Client: A tyrosine on a helix stands out at this site, beside a patch of valine and isoleucine on strands. The target is nucleoside 2-deoxyribosyltransferase from the Burkholderia cepacia complex.

Its sequence is: MVDIGKVLVVYFAGGMKTGWPARVREAVPGVIYIDPSESKLTDEKAYTAYDLAGVEAANVVFGFMEKTNPGGSGLAVEFGWGARAGKTLMLVEEQGYPQQRYFGMVRALAHAHYEGEAGFEKAIEDLRFMRDHGIDVFRARIARSEAV

My starting minibinder is: SFLDEAVKDQREFMKEVIKVADDWEKFQEFLKEQLKKVLKKGDPQAMKLFVRIRSKLEMMTPEERKEFARRVLSMSDEELKKFIKEVLSQ

A model of the two together, with the target as the first chain:
């Protein structure tokens, strides 16, 4: 059944120094975006509680590993939590960050994985598809693609 | 305080639940609008409460949602504060 009555809710995960969330918002309007960087919370328990509740509130976790990101542990936690909560996980990775080889579990949890600028543009197209046709239709499409 | 505001917010929320409980599309649109309001608050307790109450309601039949909402609306301020604390401690 197509979920025509549900609005797509997208949680932004990862470092945001390059401004990629603004690009996503602009390219894919009509979506509720949860951006943890907009929180004014400074206490670790408070922002962890808020961020994980945000992941649970979302349908989709849109993760972005910036090449210059010195860490990524927050994204990894958010992906694990999202996987456990049954969310659709999209991971865009820029290439060449030193800790990239340690993100194998994050990549394995992702339902869709994208690399570089071309990957980011594809992720945006796929998010637009989910907005217009539904997450379930997208999930079925990528499952058929993987089966071939 | 958080609890005083949450009591008022929960009563308003449950009044609307009763109105839309029978129509899945209207119920979902209502939940969407509530999520937008909770996001504007930026309060982790309000978000946690919303997510947990939404999860409970989505697993219910329309009749169960109405009954649940009526039960919450019948609570005193103190009973509802205790209920909210219980939801947040799960």

Consultant: That tyrosine is the target's Tyr50. The binder's third helix lies against it, while its second helix covers the strands. Every structure and outcome here comes from a computer prediction, with nothing measured at the bench.

Client: The first trial is R54W. The binder's Arg54, on helix 3, rests on target Ala57 and hydrogen-bonds to the backbone of Glu56 and Ala57.

Consultant: Computed binding goes down, and the binder's placement becomes uncertain. Tryptophan probably cannot reproduce arginine's hydrogen bonds. The starting design remains the current lead.

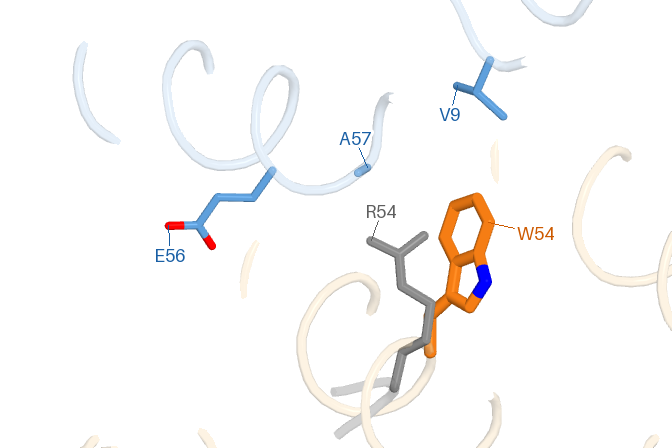
R54W, with the old side chain gray, the new one orange, and target Val9, Glu56 and Ala57 blue. Throughout, dashed lines are the polar contacts of just the one model drawn; the text goes by what most predictions agree on, which may be fewer bonds.

Client: What about L35F with D43R? Binder Leu35, on helix 2, contacts target Val9, while Asp43, in a binder loop, grazes target Tyr50.

Consultant: The pair scores below the current lead, with no reliable bound arrangement. Phenylalanine may crowd the strands, but neither replacement can be blamed separately.

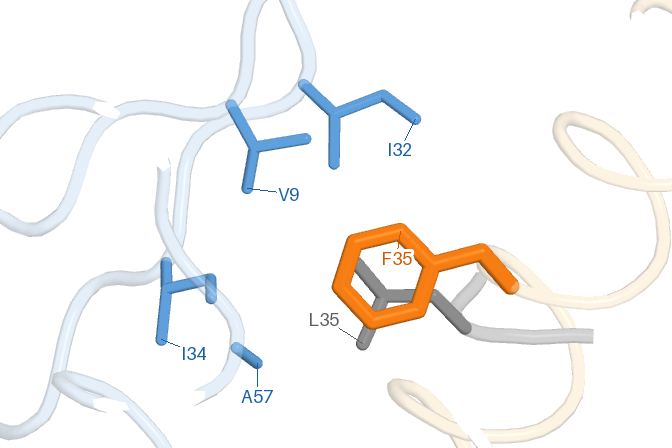
L35F beside target Val9, Ile32, Ile34 and Ala57.

Client: And K36R, where helix 2's lysine lies against target Ile32?

Consultant: Computed binding is about level, so lysine stays. Arginine keeps that contact, as expected of another long, positive side chain, though binder Pro44 loses touch with target Leu41.

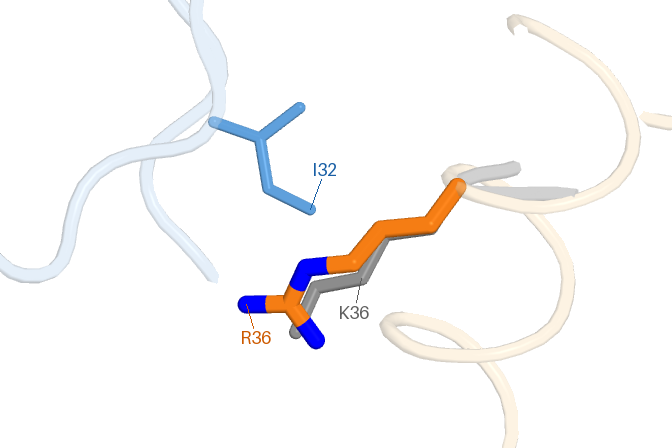
K36R next to target Ile32.

Client: K48E changes a helix 3 lysine that only brushes target Ala53.

Consultant: That variant is predicted to bind worse and has no clear placement. So faint a contact doesn't explain it, although the charge reversal may matter.

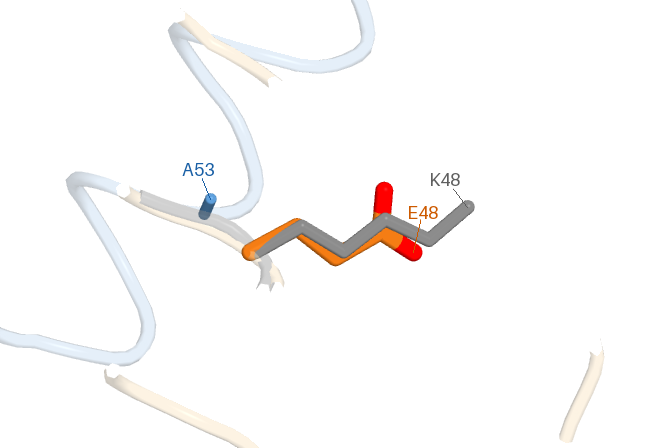
K48E near target Ala53, overlaid on the earlier design's pose.

Client: How does V51N fare? Binder Val51, on helix 3, sits against target Glu56 and Ala57.

Consultant: It scores about the same and is not kept. Asparagine holds both contacts and hydrogen-bonds to the backbone of target Ala53, perhaps offsetting the cost of burying a polar group.

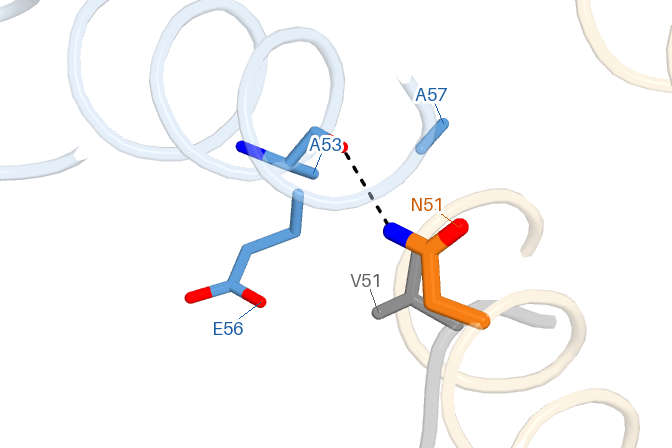
V51N with target Ala53, Glu56 and Ala57.

Client: L39K replaces the helix 2 leucine that meets target Ile34.

Consultant: Computed binding goes down sharply, leaving no dependable model of the complex. Lysine likely brings a charge into a spot suited to a nonpolar side chain.

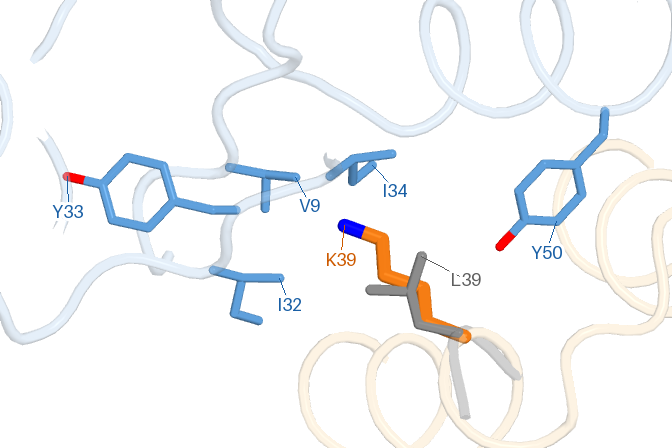
L39K superimposed on the earlier pose, with target Val9, Ile32, Tyr33, Ile34 and Tyr50.

Client: What does K36F do to the binder lysine lying on target Ile32?

Consultant: It is predicted to diminish binding, and the docking becomes doubtful. Despite its nonpolar neighbor, this position may be exposed enough to prefer a polar side chain.

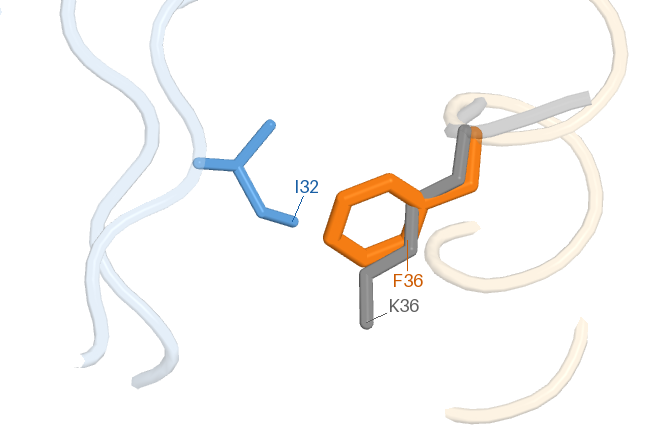
K36F beside target Ile32.

Client: Q28E comes with K36Y, both on helix 2. Gln28 touches target Lys6, and Lys36 touches target Ile32.

Consultant: Together they score below the current lead, without a trustworthy placement. Tyrosine may share phenylalanine's difficulty at 36, but this trial cannot separate the replacements.

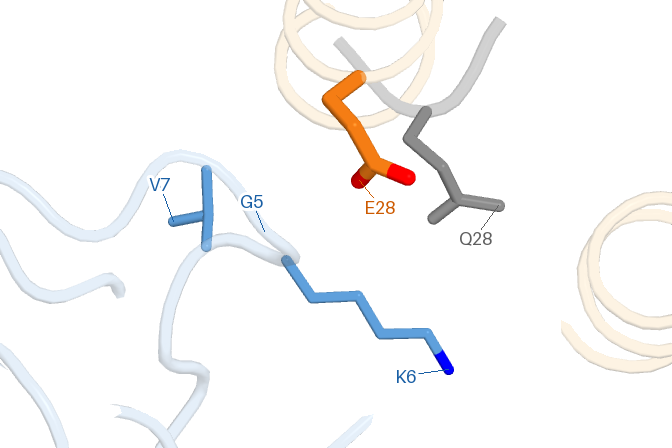
Q28E with target Gly5, Lys6 and Val7.

Client: What about L35Y, at the binder leucine resting on target Val9?

Consultant: The design is predicted to bind far more weakly, and its position is unresolved. A bulky ring with a polar tip probably fits poorly against the strands, consistent with the trial containing L35F.

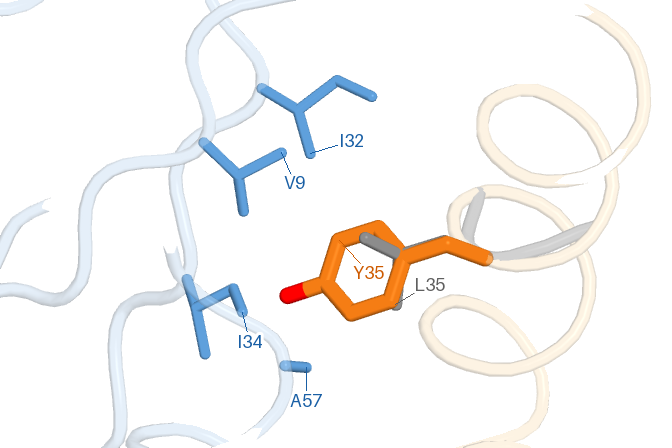
L35Y laid over the earlier pose, near target Val9, Ile32, Ile34 and Ala57.

Client: V51R returns to the binder valine against target Glu56 and Ala57.

Consultant: It scores far below the current lead, and no convincing complex emerges. Since asparagine is tolerated, arginine's size is a likelier obstacle than polarity alone, even with a glutamate nearby.

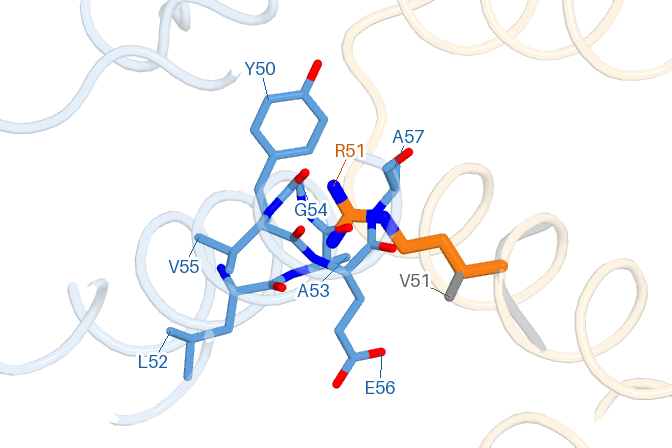
V51R placed on the earlier pose, along target Tyr50 and Leu52 through Ala57.

Client: K36E reverses the charge of the binder lysine on target Ile32. What happens?

Consultant: Computed binding goes up, making this the current lead. Glutamate only skims Ile32, so contacts don't explain the gain. With arginine neutral and aromatics disfavored, negative charge may be what helps, perhaps by balancing the lysines along helix 2.

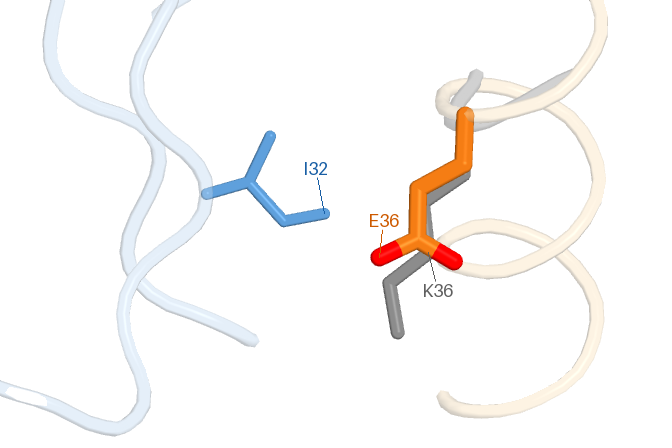
K36E alongside target Ile32.

Client: On that background come M47L and M59A, both on helix 3. Met47 contacts target Tyr50 and Ala53, while Met59 has no consistent target partner.

Consultant: The pair is predicted to boost binding, and both join the current lead. Leu47 keeps the same partners, and Ala59 still has none. The less flexible leucine may fit more snugly, but either replacement could be responsible.

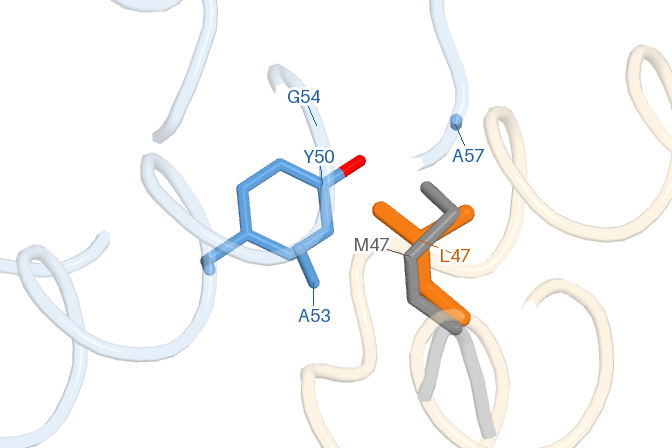
M47L facing target Tyr50, Ala53, Gly54 and Ala57.

Client: And L39F? Binder Leu39 touches target Ile34, and its backbone now hydrogen-bonds to target Tyr50.

Consultant: This variant is predicted to bind much worse, with no credible docking. Phenylalanine is nonpolar, so, taken with L39K, this suggests that shape matters here as well as greasiness.

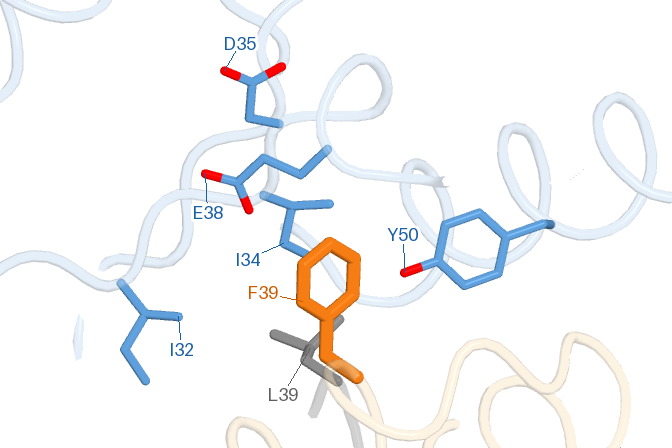
L39F among target Ile32, Ile34, Asp35, Glu38 and Tyr50.

Client: L47V alters the binder leucine lying against target Tyr50 and Ala53.

Consultant: Computed binding goes down steeply, and the placement becomes unreliable. Valine is probably too short to reach where methionine and leucine do, and it suits helices less well.

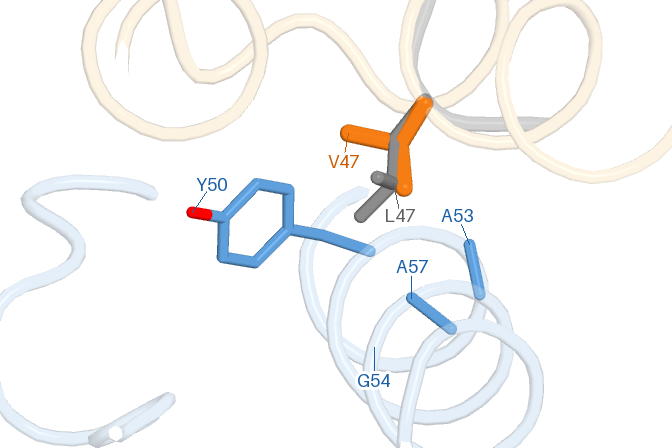
L47V opposite target Tyr50, Ala53, Gly54 and Ala57.

Client: What of D43N, at the binder's loop aspartate that grazes target Tyr50?

Consultant: Predicted binding hardly moves, so aspartate stays. Asparagine makes the same glancing contact, suggesting that the negative charge is dispensable.

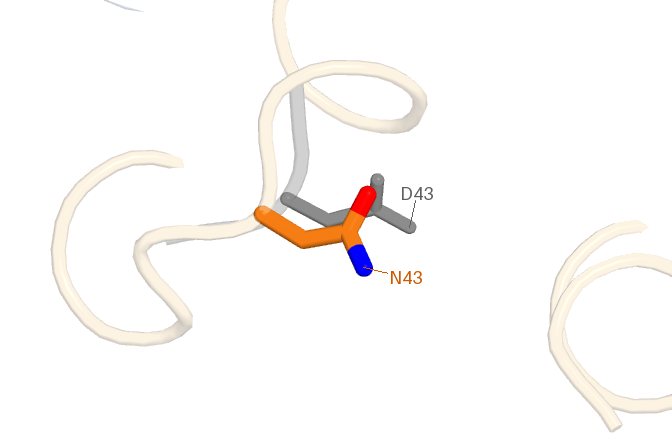
D43N, with no target residue close enough to draw.

Client: L39F now comes with G42P. Binder Leu39 has its contact with target Ile34 and its backbone bond to Tyr50, and the binder's loop Gly42 lightly touches target Leu41 and Tyr50.

Consultant: The combination scores far below the current lead and gives no assured arrangement. L39F does that alone, so proline evidently fails to rescue it, and its own effect is unclear.

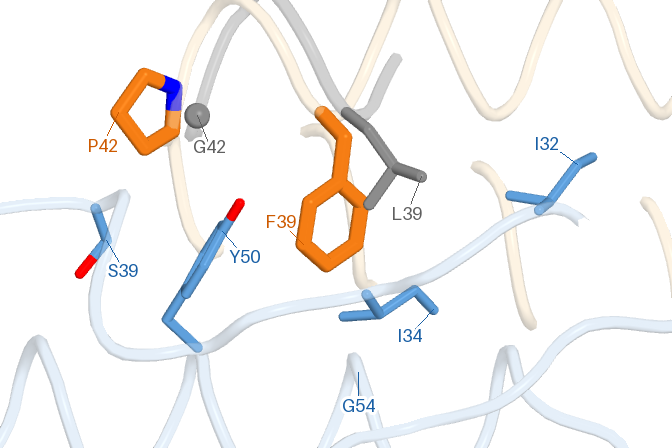
L39F and G42P with target Ile32, Ile34, Ser39, Tyr50 and Gly54.

Client: How about K32G? The binder's Lys32, on helix 2, leans on target Val7 and Ile32.

Consultant: That design is predicted to bind more tightly and becomes the current lead. Glycine keeps only a faint touch on Ile32, so the contacts don't account for the gain. Removing a long, positive side chain may ease crowding, or repulsion from target Lys6.

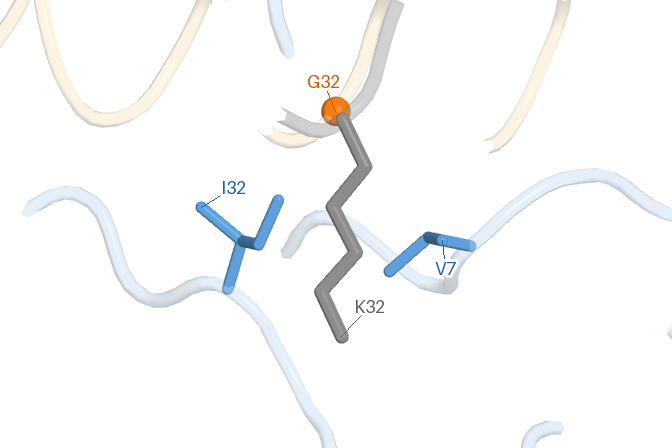
K32G near target Val7 and Ile32.

Client: Which design ranks highest overall?

Consultant: The one carrying K32G, K36E, M47L and M59A. It is predicted to bind far better than the start, with a confidently modelled interface.

Its sequence is: SFLDEAVKDQREFMKEVIKVADDWEKFQEFLGEQLEKVLKKGDPQALKLFVRIRSKLEAMTPEERKEFARRVLSMSDEELKKFIKEVLSQ

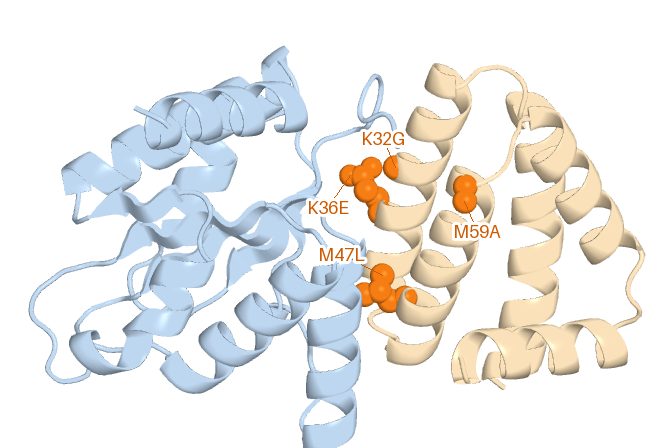
The whole final complex, with the target pale blue, the binder pale orange, and side chains that differ from the start as orange spheres.

Client: So what does this target want from a binder?

Consultant: The predictions favor a closely fitted, nonpolar center. Binder Leu35 covers target Val9 and Ile32, binder Leu39 meets target Ile34, and binder Leu47 lies on target Tyr50 and Ala53. The binder's Pro44, never varied, sits against target Leu41, Ala49 and Tyr50. Binder position 51 suits something compact, either valine or asparagine.

Around that center, they favor binder Arg54 for its hydrogen bonds to the target backbone at Glu56 and Ala57. The final model also shows binder Trp24 hydrogen-bonding to the backbone of target Ile4, and a salt bridge from binder Glu58 to target Lys6, though no trial tests either. Near target Ile32, glycine at binder position 32 and glutamate at 36 score above lysine.

In the binder, the predictions argue against aromatic rings at 35, 36, 39 and 54, lysine at 39, valine at 47, glutamate at 48 and arginine at 51.